# Side-chain changes at a nanobody interface with a DUF551 protein

The nanobody covers a surface of strands and loops on a DUF551 domain-containing protein from Bacillota, where aromatic side chains lie among polar and charged ones.

Target sequence: MSGEMMQFPNNMKQFLDKYSFLDKERIYTNGSLLIPTFRAEQALEHYVPKWNSINNGLPCMELVYESSFNNNYESKNVLIQTKRDEIYSAYCVKTVYKDMKFKEKINWYTHGTGGRKMKVMSKIVAWMPLPELYTGE

Starting nanobody: QVQLVESGGGLVQAGGSLRLSCAASGSTISNHNMGWYRQAPGKERELVAAIIVDIGEIYYADSVKGRFTISRDNAKNTVYLQMNSLKPEDTAVYYCAALNDERRNEYWGQGTQVTVSS

A model of the two together, with the target as the first chain:
């Protein structure tokens, strides 16, 4: 076990402080704080981006179209994984049909060659937010 | 651009039948959601029947279920509403509507009057 002090981001420090109150035993060796492996694994789990299972929810969506037949809600583009283990960018569309007893339909779309909207035909199993754009700085 | 023209309305005795037609021009409607709406004087417009292509379903309002039938003839680019066992409360202006949900274009006909006498 190394006696080196680990450098953490400010947000990581807040998480470690929260977790350390659950473990009142702290071990110091030559002025270095030792962190148990299971606490490091728990903290890392909070910082590593995770896939969101489709069964736990859809991305946030907003109303983008109203008609006499239906209202359409769309998400921003997200990274998806299909049941065939394909990974690419897509957005979710929820269609709510008026006067039809809470009928709704979920579809996913990507942009094909030329920017044309293309429906994702594979079953979606997970999604996660896209990273922010590269700024070139 | 889609233009919709309704026909087949008129005066009919209670218990009678009428067949409304909605002829579309300018573009094919095979991928459109199609509906018949009606509006009686002093009432809000209501959906009577619809073909919803994205979910492959046909909808009927409870008040017309079993009496009215919506159908589509893609070769003629036309939608129909067969109205049987008509009642005075069916009296209204009937409108055909089309939605291309992908392009988010909604189109309406001018309406046709249906009057059912007792």
């Amino acid at each position: 076990m190394s006696g080196e002090m680990m450098q953490f981001p400010n947000n990581m420090k807040q998480f470690l402080d929260k977790y350390s109150f659950l473990d009142k035993e702290r071990i110091y060796t030559n002025g270095s704080l030792l962190i148990p492996t299971f606490r490091a694994e728990q903290a890392l789990e909070h910082y590593v981006p995770k896939w969101n299972s489709i069964n736990n929810g859809l991305p946030c969506m907003e109303l983008v179209y109203e008609s006499s037949f239906n209202n359409n809600y769309e998400s921003k583009n997200v990274l998806i994984q299909t049941k065939r283990d394909e990974i690419y960018s897509a957005y979710c569309v929820k269609t709510v049909y008026k006067d039809m007893k809470f009928k709704e339909k979920i579809n996913w779309y990507t942009h094909g060659t030329g920017g044309r909207k293309m429906k994702v035909m594979s079953k979606i199993v997970a999604w996660m937010p896209l990273p922010e754009l590269y700024t070139g700085e | 651009q889609v233009q919709l023209v309704e026909s087949g309305g008129g005066l009919v005795q209670a218990g009678g039948s009428l067949r409304l037609s909605c002829a579309a021009s300018g573009s094919t409607i095979s991928n459109h959601n199609m509906g018949w709406y009606r509006q009686a004087p002093g009432k809000e417009r209501e959906l009577v029947a619809a073909i919803i292509v994205d979910i492959g379903e046909i909808y009927y309002a409870d008040s017309v279920k079993g009496r009215f039938t919506i159908s589509r003839d893609n070769a003629k680019n036309t939608v129909y509403l067969q109205m049987n066992s008509l009642k005075p409360e069916d009296t209204a202006v009937y409108y055909c509507a089309a939605l291309n949900d992908e392009r988010r274009n909604e189109y309406w006909g001018q309406g046709t009057q249906v009057t059912v006498s007792s």

Numbering is sequential along each chain. The binder's CDR3 loop lies along target Y65 to E74, CDR1 meets target F69, and CDR2 covers the region from target Y97 to K105. All structures and binding effects here are computed estimates that await experimental confirmation. Each trial mutates the template, meaning the best binder so far.

## Trial 1: D101→N

In CDR3, D101 hydrogen-bonds to target N70 and N72. The D101→N variant has higher predicted affinity than the starting design and becomes the template. The asparagine keeps these bonds and adds target T95, while binder E102 gains a hydrogen bond to target Y109. An amide can donate as well as accept hydrogen bonds, which probably suits these neutral partners better than a carboxylate does.

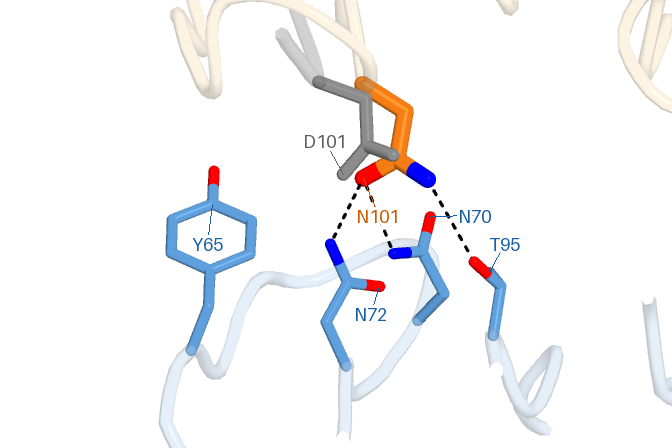
D101→N, with the old side chain gray, the new one orange, and target Y65, N70, N72 and T95 blue. Here and below, any dashes link polar atoms that lie close in one sampled model; only those that persist from model to model count as bonds in the text.

## Trial 2: N33→D, D54→L and L99→N

N33 in CDR1 rests against target F69, D54 in CDR2 hydrogen-bonds to target Y97 and K105, and L99 in CDR3 lies against target Y65, S67 and F69. Together the mutations are predicted to be favorable, and all are carried forward.

Binder D33 stays on target F69, L54 leans on target T95 and K105, and N99 hydrogen-bonds to target Y65 and N70 while still touching the aromatic rings. Combining packing with polar bonds at position 99 may help, although no mutation can be credited alone.

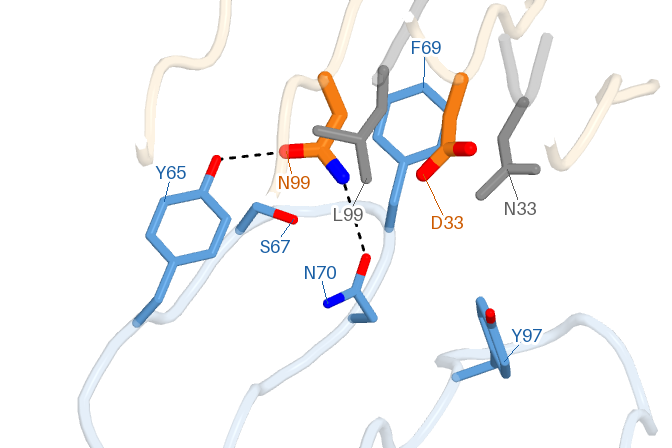
L99→N and N33→D beside target Y65, S67, F69, N70 and Y97.

## Trial 3: R104→I

R104 in CDR3 lies along target V64 and Y65 and forms a salt bridge with target E74. The prediction classes this mutant as strongly affinity-reducing, and the template stands. Isoleucine retains only target Y65, and binder N105 loses its backbone hydrogen bond to that tyrosine. The site appears to need arginine's long stem and positive tip, which a short, branched hydrocarbon cannot replace.

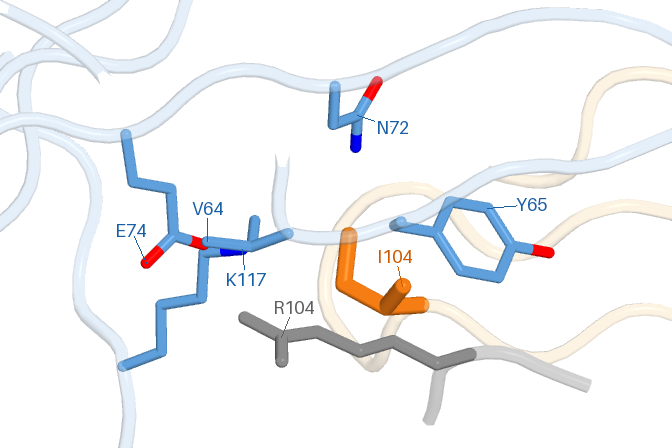
R104→I with target V64, Y65 and E74.

## Trial 4: G35→S, N99→T and N105→D

G35 in CDR1 grazes target F69. In CDR3, N99 hydrogen-bonds to target Y65 and N70, and the N105 backbone bonds to the same tyrosine. The computed consequence is weakened binding, so the mutations are dropped. Binder S35 and T99 both contact target F69, and D105 keeps the backbone bond. Threonine, however, loses the asparagine's hydrogen bonds, and its shorter reach may account for part of the decline.

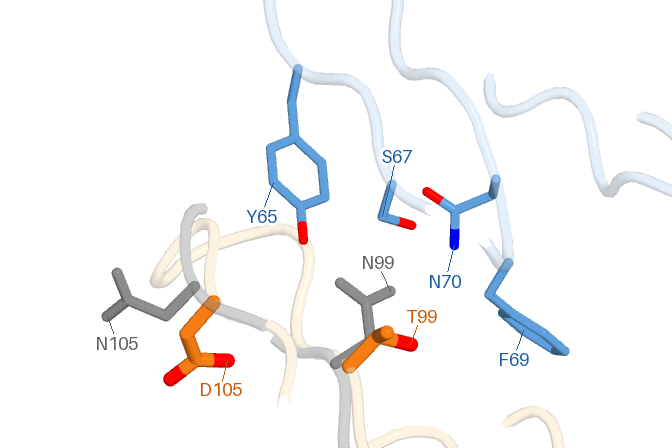
N99→T and N105→D near target Y65, S67, F69 and N70.

## Trial 5: N101→F

Binder N101 hydrogen-bonds to target N70 and N72 in the template. Per the model, N101→F probably lowers affinity by a large margin, and it is discarded. The ring only brushes target Y65, N70 and N72, and the backbone bond from binder N105 disappears. Phenylalanine seems to give up polar bonds while gaining little packing in return.

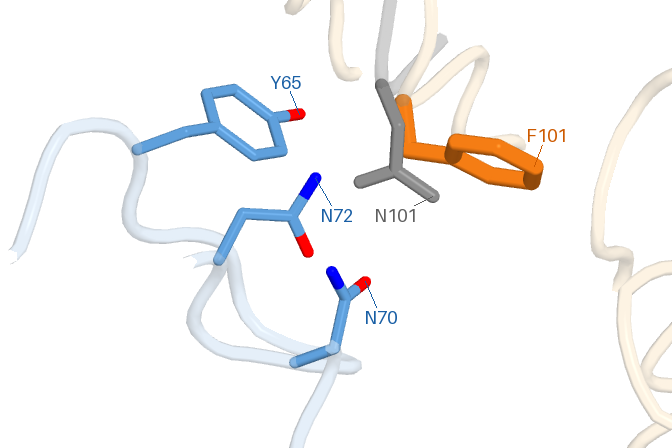
N101→F beside target Y65, N70 and N72.

## Trial 6: A50→L and L54→I

In CDR2, A50 touches target M100, and L54 rests on target T95 and K105. This variant's predicted affinity is far lower, so the template is retained. Binder L50 additionally reaches target F69, but I54 has no stable contact, and binder I52 and I55 let go of target F102. Extra bulk at position 50 or branching near the backbone at 54 could unsettle the loop; the trial cannot separate them.

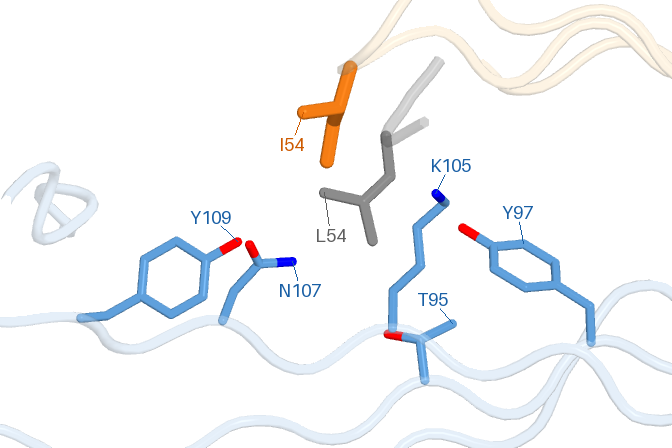
L54→I with target T95, Y97, K105 and N107.

## Trial 7: I52→V and N105→K

I52 in CDR2 sits among target Y97, M100 and F102, while N105 in CDR3 bonds through its backbone to target Y65. The pair is modelled as favorable and enters the template. Both new residues keep the old contacts, which therefore do not explain the gain.

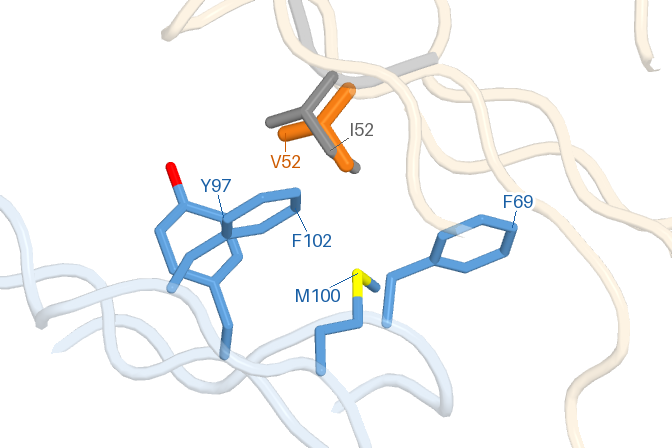
I52→V among target F69, Y97, M100 and F102.

## Trial 8: M34→V and E102→D

M34 in CDR1 only skims target F69, as E102 in CDR3 does target K117. The mutant is predicted to be affinity-neutral and is not adopted. Binder V34 remains marginal, while D102 forms a salt bridge with target K117. Such a peripheral ion pair may gain little over interacting with water.

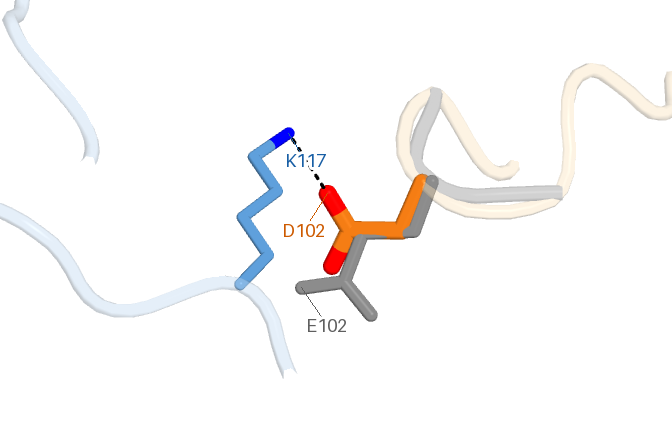
E102→D beside target K117.

## Trial 9: N101→W and E106→H

In CDR3, N101 hydrogen-bonds to target N70 and N72, and E106 bonds to the backbone and side chain of target S68. The expected consequence is weakened binding, leaving the template unchanged.

Binder W101 spreads over target Y65, N72, V93 and Y109 without the amide's bonds. H106 reaches target F69 and keeps the bond to the serine side chain, but loses that to its backbone. The added packing apparently fails to repay the lost polar interactions.

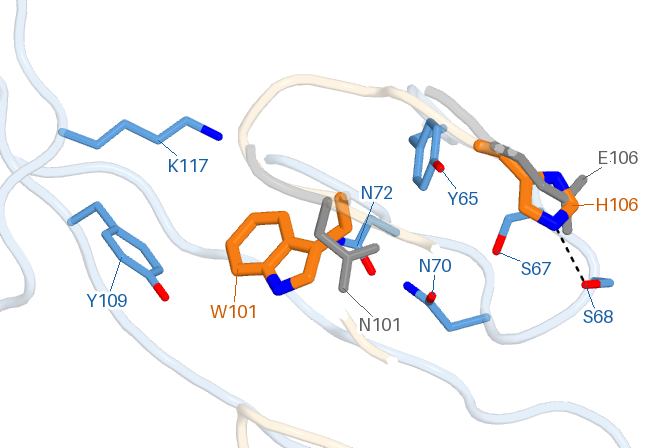
E106→H and N101→W with target Y65, S68, N70, N72 and Y109.

## Trial 10: L54→F, I55→D and Y59→F

In CDR2, L54 contacts target T95 and K105, and I55 contacts target Y97, F102 and K105. Binder Y59 rests on target M100 and F102 and hydrogen-bonds to the backbone of target D99. Per the model, these mutations probably lower affinity, and none is kept.

Binder F54 meets target K105 and N107, D55 forms a salt bridge with that lysine, and F59, lacking a hydroxyl, loses the backbone bond. CDR2 packing against target F102 falls away, a plausible cost that new ion pairs do not offset.

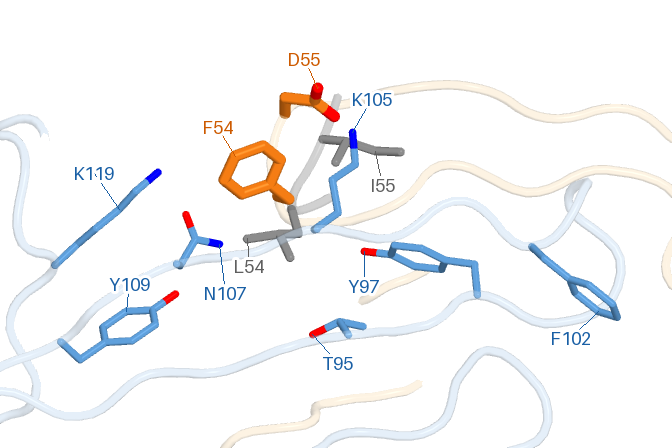
L54→F and I55→D near target T95, Y97, F102, K105 and N107.

## Trial 11: M34→V, E102→D and R103→I

Binder M34 and E102 graze target F69 and K117 respectively, and R103 in CDR3 has no lasting contact. The variant's computed affinity is similar to that of the template, which stays. Binder D102 again pairs with target K117, while I103 finds no partner, probably explaining why this arginine is dispensable.

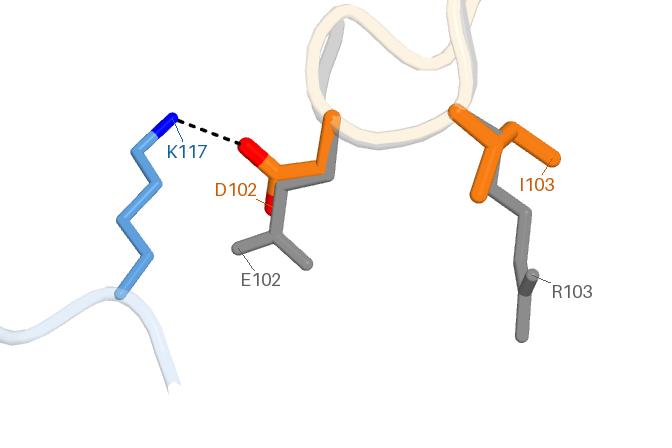
E102→D and R103→I with target K117.

## Trial 12: Y59→E, N99→D and N100→S

Binder Y59 engages target D99, M100 and F102. In CDR3, N99 bonds to target Y65 and N70, and N100 brushes that tyrosine. The combination is predicted to be highly unfavorable and is discarded.

The binder shifts on the target. Its E59 forms salt bridges with target K103 and K105, its D99 bonds to target S68 instead, and its S100 makes no regular contact. The new negative charges may draw it into a poorer arrangement, though their separate effects are unknown.

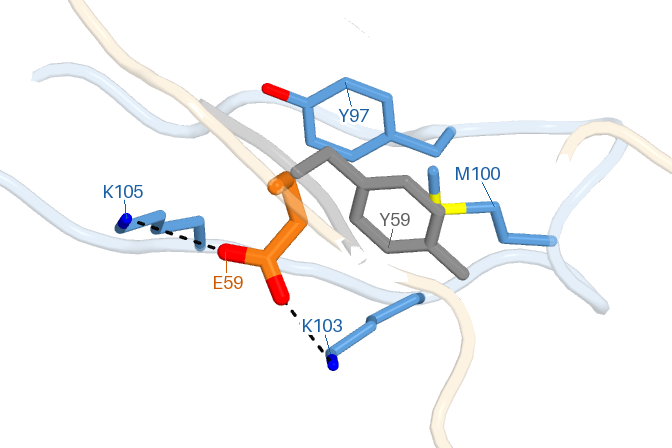
Y59→E with target Y97, M100, K103 and K105, the old binder superimposed on the new pose.

## Trial 13: H32→Y, M34→V and E102→D

H32 in CDR1 has no persistent contact, while binder M34 and E102 lightly touch target F69 and K117. The model classes the mutant as affinity-neutral, so the template holds. Binder Y32 remains unengaged, D102 bridges to target K117, and N101 loses its bond to target N72. These changes may be small or may cancel.

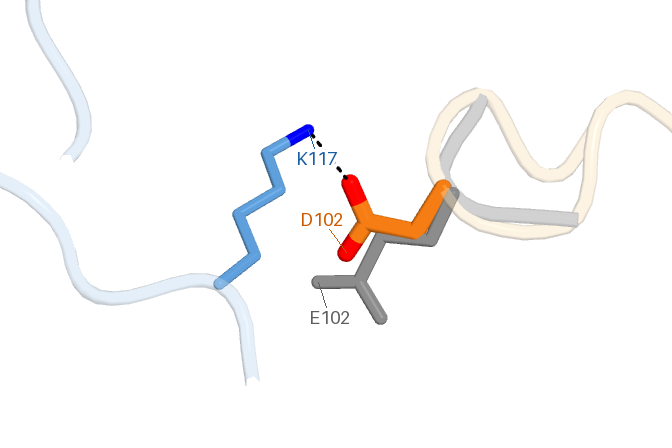
E102→D next to target K117.

## Trial 14: H32→Y, G56→P and I58→L

Neither H32 in CDR1 nor G56 in CDR2 consistently meets the target, and binder I58 only skims target F102. The predicted consequence is preserved binding, with no change of template. The new side chains are equally peripheral, which probably explains the tolerance. Contacts nearby rearrange, with binder N99 exchanging its bond to target N70 for one to target S67.

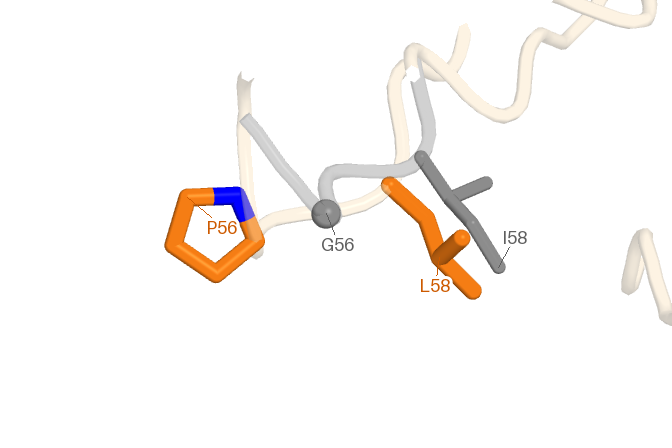
I58→L and G56→P, with no target residue near enough to be drawn.

## Trial 15: M34→V and R103→I

Binder M34 is at the fringe of target F69, and R103 lacks a steady partner. Per the model, the pair probably does not alter affinity, and it is left out. Neither replacement engages further. Binder N101 loses its bond to target N72 but gains packing against target Y65, perhaps an even exchange.

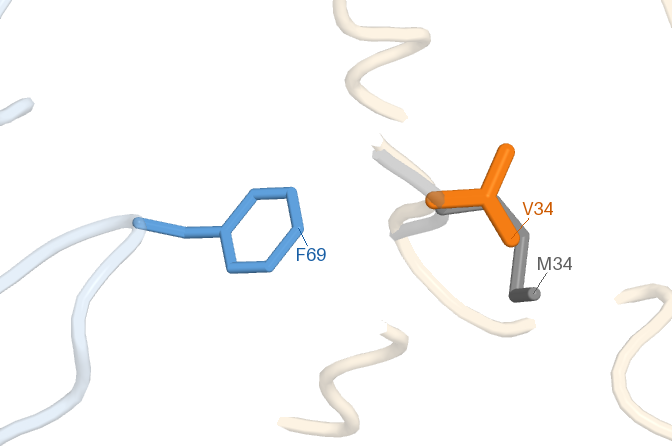
M34→V near target F69.

## Trial 16: H32→Y and M34→V

Within CDR1, H32 holds no stable contact and M34 scarcely reaches target F69. The variant has similar predicted affinity, and the template is kept. Both positions stay marginal. The bond from binder N101 to target N72 is again lost, suggesting that it is not essential by itself.

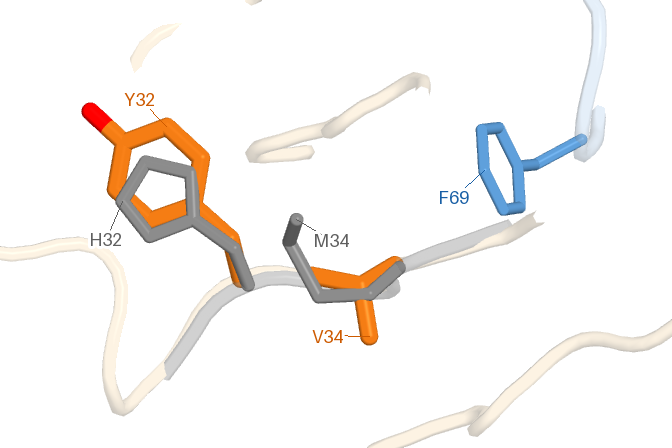
M34→V and H32→Y with target F69.

## Trial 17: H32→Y, N100→D and K105→S

Binder H32 is unengaged, while in CDR3 N100 grazes target Y65 and K105 bonds to it through the backbone. The mutations have no appreciable computed effect and are not carried forward. The contacts persist, as might be expected when the hydrogen bond from binder position 105 depends on its main chain.

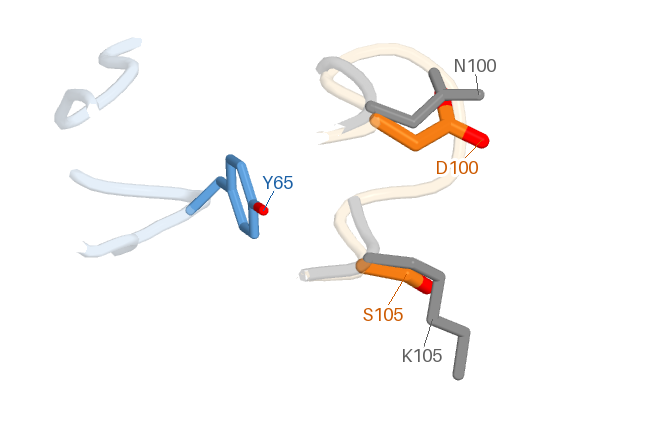
K105→S and N100→D beside target Y65.

## Trial 18: D33→G and A97→V

D33 in CDR1 and A97 in CDR3 both rest against target F69. This mutant is predicted to be strongly affinity-reducing and is rejected. Glycine nearly loses the ring, valine still touches it, and CDR2 sheds contacts with target T95, M100 and F102. Removing one side chain beside the ring while enlarging another may disturb how the whole binder sits, though either mutation could dominate.

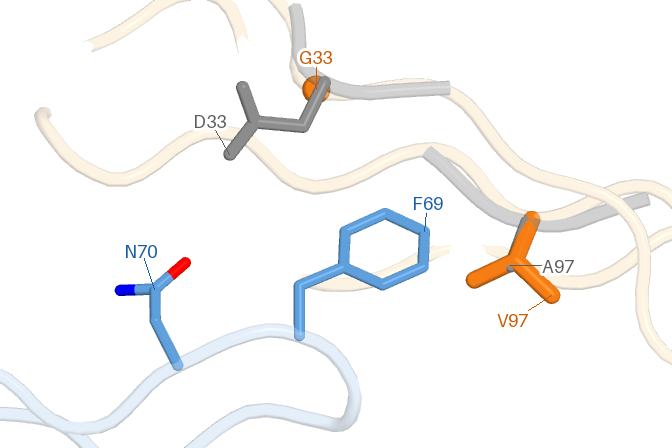
A97→V and D33→G around target F69 and N70.

## The resulting design

The best design is the template from trial 7, carrying N33→D, I52→V, D54→L, L99→N, D101→N and N105→K. It is predicted to bind far better than the starting nanobody, and its interface is modelled with confidence.

Final sequence: QVQLVESGGGLVQAGGSLRLSCAASGSTISNHDMGWYRQAPGKERELVAAIVVLIGEIYYADSVKGRFTISRDNAKNTVYLQMNSLKPEDTAVYYCAANNNERRKEYWGQGTQVTVSS

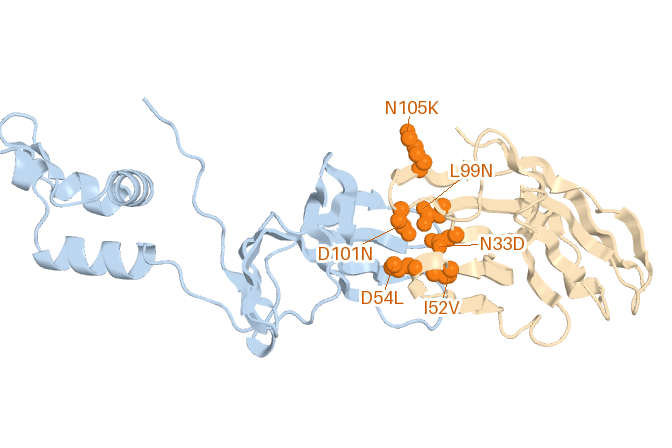
The whole final complex, with the target pale blue, the binder pale orange and side chains that differ from the start as orange spheres.

## What the target asks of a binder

Along target Y65 to E74, the predictions favor polar CDR3 side chains of suitable reach. The clearest cases, each isolated by a single mutation, are asparagine at binder position 101, facing target N70 and N72, and arginine at 104, paired with target E74. Combined mutations also support binder N99 against target Y65 and E106 against target S68. Around target F69, the favored arrangement has short side chains, binder D33 and A97, alongside framework Y37.

In CDR2, the predictions favor a largely hydrophobic face. Binder A50, V52, L54, I55 and Y59 cover target T95, Y97, M100, F102 and K105, with Y59 also bonding to the backbone of target D99. Framework L47 extends this packing, and framework D62 pairs with target K101.

The predictions disfavor aromatic rings at binder position 101 and isoleucine at 104. With less certainty about individual causes, they also disfavor acids at 55, 59 or 99, glycine at 33, and added bulk at 50 or 97. Binder positions 32, 34, 56, 58, 102 and 103 tolerate the substitutions tried without benefiting. An extra salt bridge or broader contact does not by itself raise predicted affinity, particularly when it displaces established packing and hydrogen bonds.